Client: What surface of the target, a DUF7253 domain-containing protein, does this nanobody cover?

The target sequence is: MARFYGIVGFGNTVEVRPGVMEDVIVEKPYYGDVLRPARSFEQGEKVISDVTASNRISVVADDYANENVFAIRFVEWKGVLWSVSNVEEQRPRLIFRLGEVYNGPRAPAPDSGDE

The starting nanobody is: QVQLQESGGGLVQAGGSLTLSCAVSGLSISLYDMGWFRQAPGKEREFVAAINGRIEFSYYTDSVKGRFTISRDNAKNTVFLQMNSLKPEDTAVYYCAAFGPSATLREIVRGEADYWGQGTQVTVSS

Folding the sequences together gives this model.
């Protein structure tokens, strides 16, 4: 198992106008492990390249992650934000199955431009 | 006005199966977390299952894991509870509930829902 350290994004859906909902994202870093990838092997000469294993990321959950698991949006892994397709709880861990590349909103940038 | 209407309850023998439905009007279930609760006579209402509105994530109380499956059909705006391997202790009135889009897991498990259905009776005979 490889170690994991990355950003996990949680959404908070708010009404910005009557009937109009918008996601406000909270991002927090988590430690954990990259779980065994789904087995991808070929016998013979073919290159194993396109078997898309849904990677699973196990994080050590804090109170925030446990409280907000229903609001998960993405996990950062290998410099890419991945949507989450499935969650499994195995206390004290949350296990995220990564889905497609996440193209939704991010948390606002830190206030670094003015100061 | 939001309405949650449960159906599918009834009398069934132990080991049997039932499917409960919760037809929802006045809100879109794809924007809410949806849950099922139950209340046996003389007991407090207890959490059974919840399904996330956005992703494939469902959460179950321990006593129903492996036997019950919560699901949804966004096109019909309907939530389901498939109950298999029913036991007499599953006898209760079952309620559908809808939670606002920012509900925490604790709020869901405690039944702090924005909307409730009227309930449907499930009776499991031994």
């Amino acid at each position: 198992m490889a170690r994991f350290y990355g950003i996990v994004g949680f959404g908070n859906t708010v009404e910005v106008r009557p009937g109009v909902m918008e996601d406000v994202i909270v991002e927090k870093p988590y430690y954990g492990d990259v779980l065994r990838p789904a087995r991808s092997f070929e016998q013979g000469e073919k290159v194993i390249s396109d078997v898309t294993a849904s990677n699973r990321i196990s994080v050590v959950a804090d109170d925030y992650a446990n409280e907000n698991v229903f609001a998960i949006r993405f996990v950062e892994w290998k410099g890419v934000l991945w949507s989450v397709s499935n969650v499994e709880e195995q206390r004290p861990r949350l296990i995220f199955r990564l889905g497609e590349v996440y193209n939704g909103p991010r948390a606002p940038a830190p206030d670094s431009g003015d100061e | 006005q939001v309405q949650l209407q449960e159906s599918g309850g009834g009398l069934v023998q132990a080991g049997g199966s039932l499917t409960l439905s919760c037809a929802v009007s006045g809100l879109s279930i794809s924007l809410y977390d949806m849950g099922w609760f139950r209340q046996a006579p003389g007991k407090e209402r207890e959490f059974v299952a919840a399904i996330n509105g956005r992703i494939e994530f469902s959460y179950y109380t321990d006593s129903v894991k492996g036997r019950f499956t919560i699901s949804r059909d966004n096109a019909k705006n309907t939530v389901f509870l498939q109950m298999n391997s029913l036991k007499p202790e599953d006898t209760a009135v079952y309620y559908c509930a809808a939670f606002g889009p920012s509900a925490t897991l604790r709020e869901i498990v405690r039944g702090e829902a924005d909307y409730w259905g009227q309930g449907t009776q499930v009776t499991v005979s031994s």

Consultant: It covers the target's loop from V69 to I72, the helical turn around E67, and neighbouring strands carrying N12, T13, D23, R73, S85 and V87. Numbering runs sequentially along each chain, not by an antibody scheme. The structures and all effects on binding are a model's predictions, presumably reasonable guesses but not measurements.

Client: The first trial is L105Y. In the binder's CDR3, L105 rests against the target's F70 and makes a backbone hydrogen bond with its E67.

Consultant: Predicted binding is weaker, and the model cannot place the binder reliably. Tyrosine may be too bulky here.

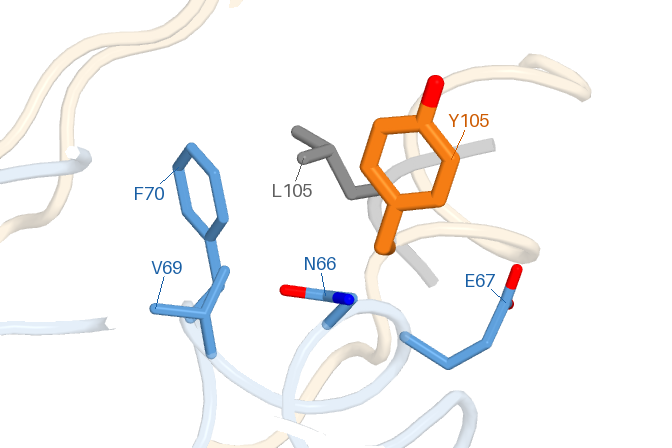
L105Y is shown with target N66, E67, V69 and F70, with the old side chain gray, the new one orange and target residues blue. These views use one predicted model apiece and draw its polar contacts as dashes; the text follows the consensus of the predictions, so the two can differ.

Client: What about I51E in CDR2, where isoleucine only grazes the target's F70?

Consultant: The predicted effect is neutral. Glutamate is just as peripheral, which may explain the tolerance. The binder's E56 gains contacts with target N86 and V87, to no evident benefit, and I51 stays.

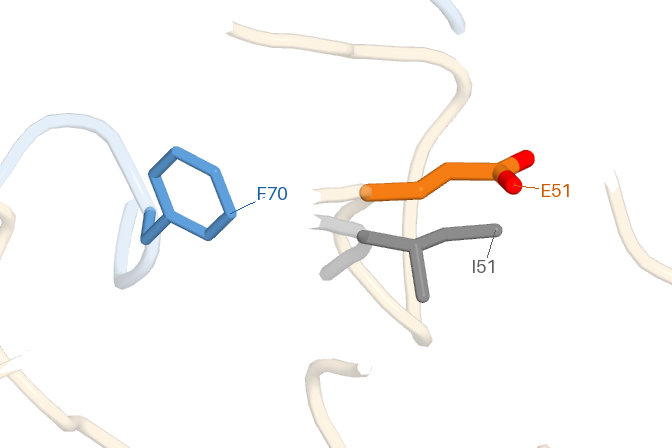
I51E is shown with target F70.

Client: And I51F+R54N? Besides marginal I51, this changes CDR2's R54, which forms a salt bridge with target D23 and lies against the like-charged R73.

Consultant: The pair is expected to hurt. No dependable pose emerges. Losing arginine's reach and charge could matter, but so could the added ring.

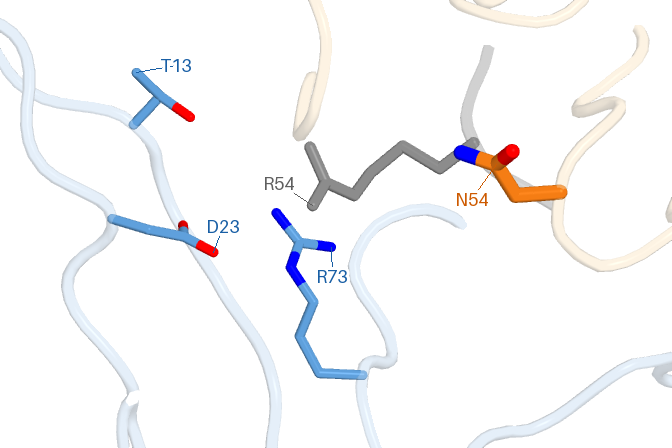
R54N is shown with target T13, D23 and R73.

Client: R54G+S102G removes that same arginine and CDR3's serine, which hydrogen bonds to target N12 and the T13 backbone.

Consultant: Predicted binding weakens, leaving the placement uncertain. Glycines offer no side-chain contacts and may loosen both loops.

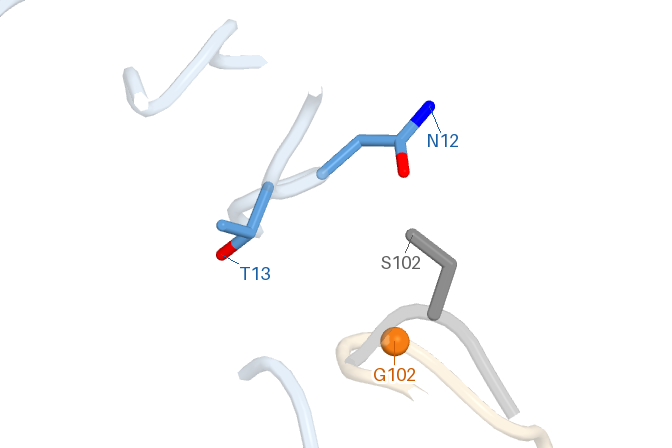
S102G, with the variant laid onto the earlier pose, is shown with target N12 and T13.

Client: How does N52R+Y59E fare? Both CDR2 residues touch the target's F70, and N52 also hydrogen bonds to its backbone.

Consultant: The predicted effect is negative, with no trustworthy pose. Charged side chains plausibly make poor neighbours for a phenyl ring, though either could be responsible.

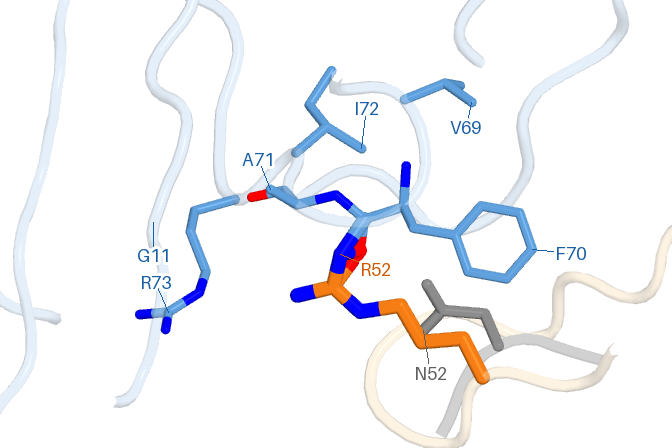
N52R is shown with target G11, V69, F70, A71, I72 and R73.

Client: Next is I51N+F57Y. I51 skims the target's F70, while CDR2's F57 sits against V69, F70 and V87.

Consultant: Predicted binding is about the same. Tyrosine keeps the ring's contacts and asparagine stays peripheral, which may be why. Binder I55 and E56 gain contacts, but the starting nanobody remains the best design so far.

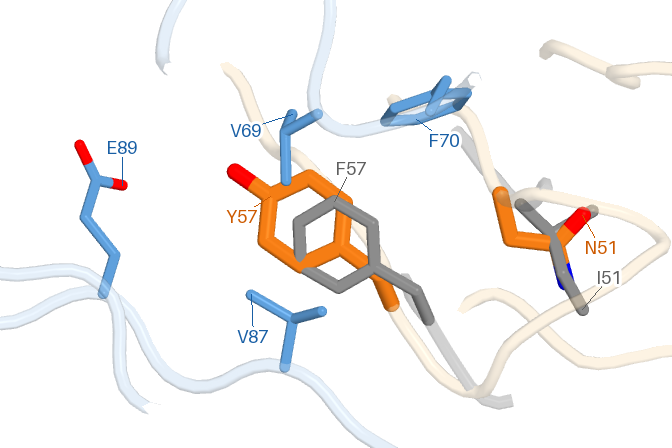
F57Y and I51N are shown with target V69, F70, V87 and E89.

Client: P101I+S102N changes CDR3, where proline touches target T13 and serine bonds to N12 and the T13 backbone.

Consultant: Predicted binding is stronger, and both replacements are carried forward. I101 still touches T13, while N102 keeps the backbone bond and leans against N12. The larger side chains may fit this strand more closely, though their contributions cannot be separated.

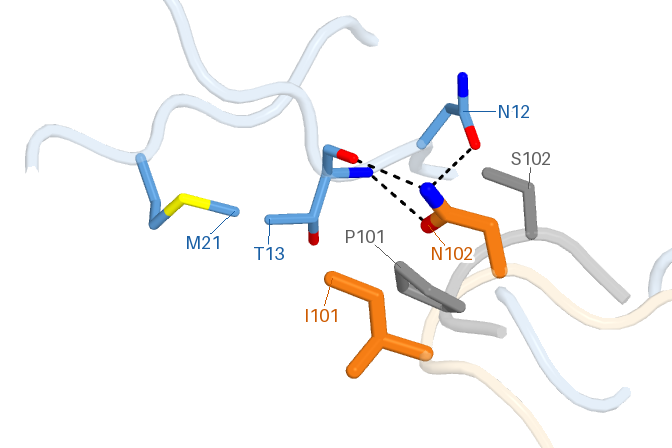
S102N and P101I are shown with target N12, T13 and M21.

Client: On that design, what does I51P+L105P do? I51 hardly meets the target's F70, while L105 touches it and bonds to the E67 backbone.

Consultant: It is expected to hurt badly, and the model finds no convincing pose. Proline lacks a backbone amide hydrogen, so it could disrupt the E67 bond or distort the strand at position 51.

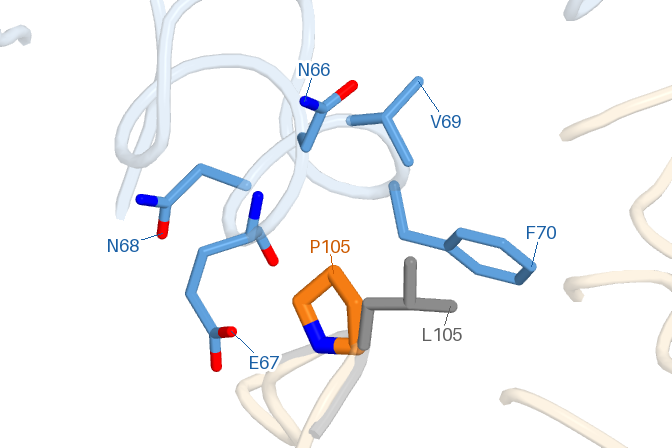
L105P, with the variant laid onto the earlier pose, is shown with target N66, E67, N68, V69 and F70.

Client: And R54Y+Y59H? R54 now lies against target R73 without the D23 salt bridge, and Y59 touches F70.

Consultant: Predicted binding is weaker, with the pose in doubt. Removing a like charge sounds favourable, but any benefit may be outweighed by altered packing at either position.

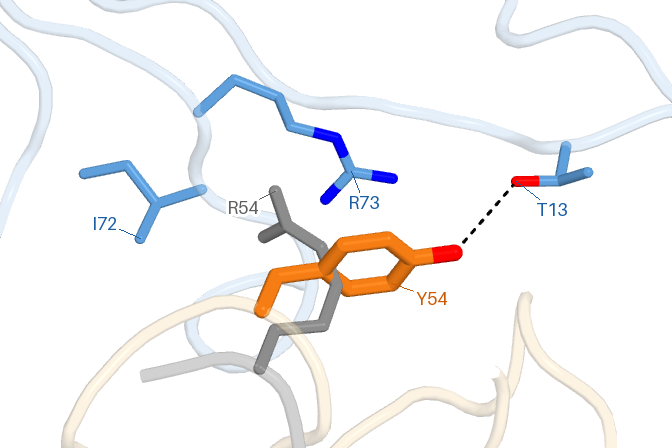
R54Y is shown with target T13, I72 and R73.

Client: Y59F+N102Y takes the hydroxyl off a ring touching target F70, and replaces the asparagine that meets N12 and bonds to T13.

Consultant: The predicted effect is negative, and the binder has no reliable placement. Tyrosine may be too large at 102, or the hydroxyl at 59 may matter.

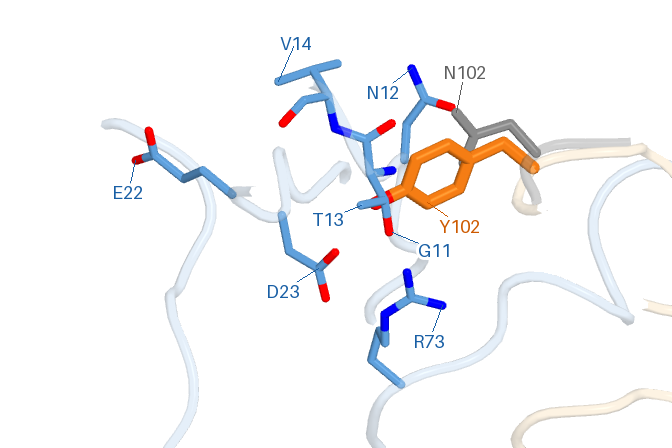
N102Y, with the variant laid onto the earlier pose, is shown with target G11, N12, T13, V14, E22, D23 and R73.

Client: What about I55T+Y59F? CDR2's I55 touches target V84, and Y59 touches F70.

Consultant: This is expected to hurt, and the pose is unresolved. Threonine offers less hydrophobic surface, a possible cost. Y59F also appears in the previous trial, but never alone, so its part is unclear.

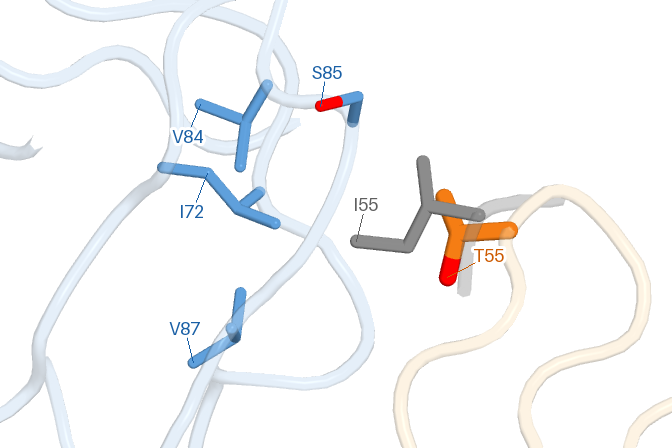
I55T, with the variant laid onto the earlier pose, is shown with target I72, V84, S85 and V87.

Client: N52A replaces the asparagine that touches the target's F70 and hydrogen bonds to its backbone.

Consultant: Predicted binding is much stronger, making this the best design so far. Alanine keeps the F70 contact without the bond, and binder E56 gains contact with target N86. A small nonpolar group probably suits the ring better than an amide, which is costly to bury. That also fits the weaker prediction for the pair containing N52R.

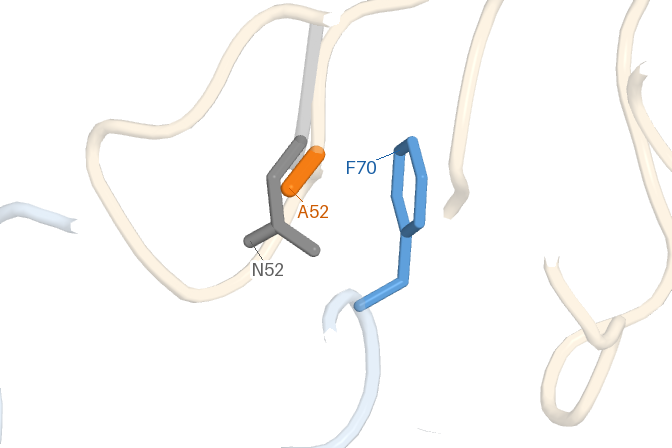
N52A is shown with target F70.

Client: Then comes I55F+F57Y. I55 now touches target I72 and V87, and F57 touches V69, F70 and V87.

Consultant: The pair is expected to help greatly, and both are kept. F55 spreads across target F70, I72, V84, S85 and V87, while Y57 adds a hydrogen bond to E89. CDR3 shifts too, with I101 leaving T13 and bonding through its backbone to target R73. Fuller coverage of the hydrophobic patch is a likely reason. F57Y makes no predicted difference alongside I51N earlier, which hints at F55 without isolating it.

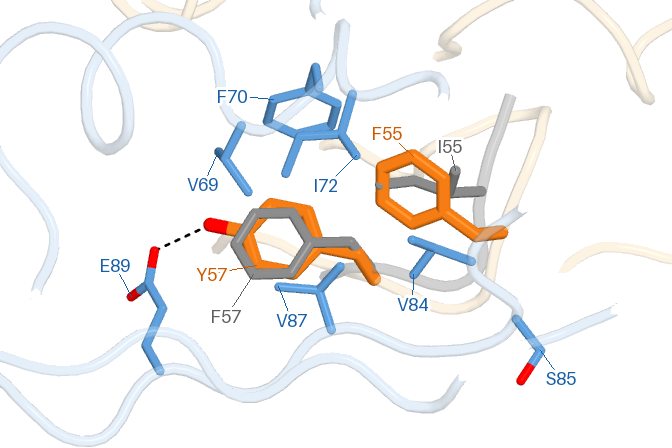
I55F and F57Y are shown with target V69, F70, I72, V84, S85, V87 and E89.

Client: D33N removes a charge from CDR1, where aspartate touches the target's F70.

Consultant: Predicted binding is essentially unchanged, so D33 stays. Asparagine keeps the contact, suggesting the charge is dispensable, although CDR3 loses hydrogen bonds to target R73 and N12.

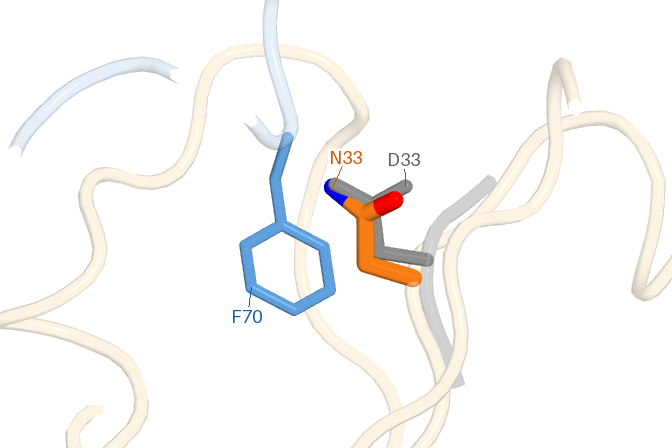
D33N is shown with target F70.

Client: And F55I+Y57M? These rings cover the target's patch around F70 and V87, with Y57 bonded to E89.

Consultant: The predicted effect is strongly negative. I55 reaches only F70 and I72. M57 keeps V69, F70 and V87 but loses E89, and CDR3 slips back toward T13. Reduced coverage and the missing hydrogen bond probably both contribute.

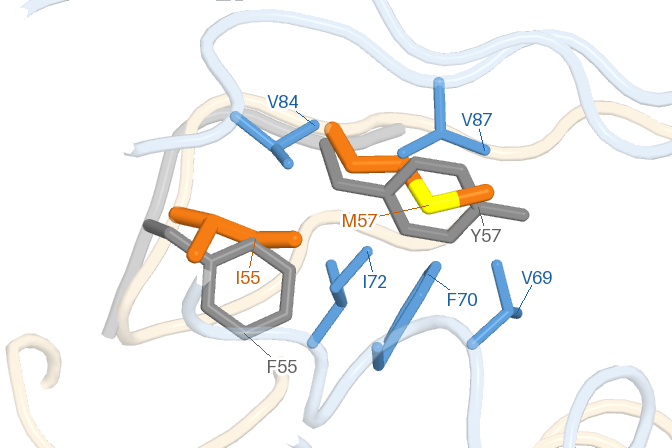
F55I and Y57M, with the old binder laid onto the new pose, are shown with target V69, F70, I72, V84 and V87.

Client: What of D33E+T104V? D33 touches target F70, and CDR3's T104 touches and hydrogen bonds to E67.

Consultant: Predicted binding is weaker. Valine still touches E67 but has no hydroxyl to bond with. E33 meets F70 while binder A50 and Y59 lose it, so the longer side chain may crowd the ring. Either replacement could account for the decline.

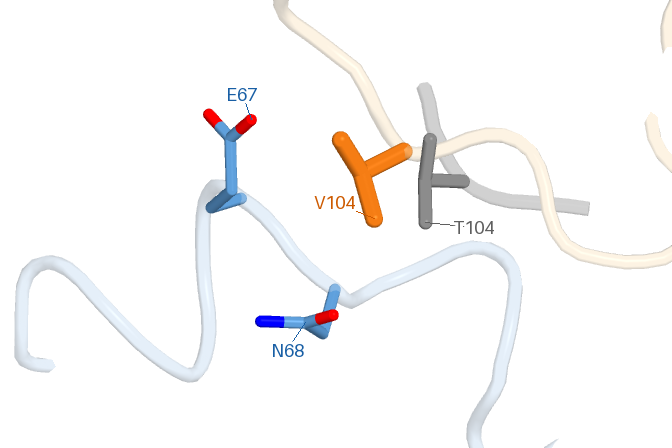
T104V is shown with target E67 and N68.

Client: D33N+G100N changes that F70 neighbour again, along with a CDR3 glycine that has no steady target contact.

Consultant: The predicted effect is negligible, and neither is kept. N33 holds the F70 contact and N100 merely brushes target T13, apparently adding little.

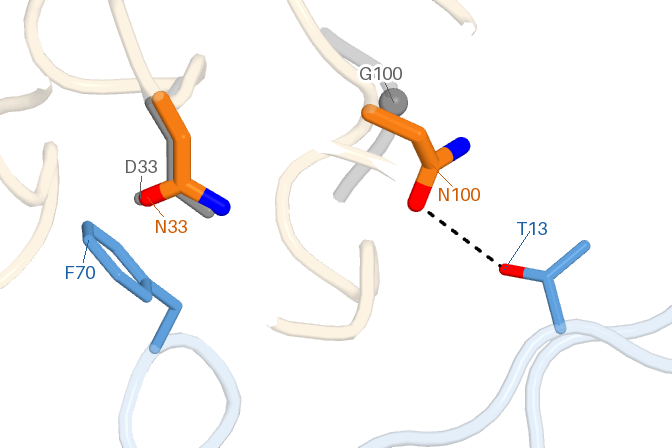
D33N and G100N are shown with target T13 and F70.

Client: Which design is best overall?

Consultant: The one carrying N52A+I55F+F57Y+P101I+S102N. Its predicted binding is much stronger than the starting nanobody's, and its interface is modelled with confidence.

Its sequence is: QVQLQESGGGLVQAGGSLTLSCAVSGLSISLYDMGWFRQAPGKEREFVAAIAGRFEYSYYTDSVKGRFTISRDNAKNTVFLQMNSLKPEDTAVYYCAAFGINATLREIVRGEADYWGQGTQVTVSS

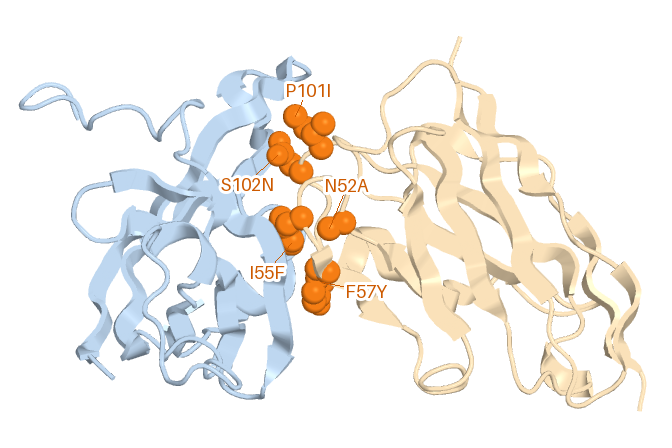
The final complex is shown with the target pale blue, the binder pale orange and side chains that differ from the start as orange spheres.

Client: So what does this target want from a binder?

Consultant: The predictions favor enclosing the target's F70, here with binder D33, A50, A52, F55, Y57, Y59 and I108. They favor a small nonpolar side chain at 52 and aromatic rings at 55 and 57 over the adjoining hydrophobic patch, with tyrosine reaching target E89. Binder E56 pairs its backbone with target S85 and V87.

On the polar side, they favor I101 with N102 near target N12, T13, D23 and R73, and T104's hydroxyl and L105's backbone bonding to E67. Position 51 tolerates glutamate or asparagine, and 33 tolerates asparagine.

They argue against tyrosine at 105, prolines at 51 and 105, and giving up the rings at 55 and 57. R54 and Y59 are best left in place, though the evidence for both comes only from paired replacements.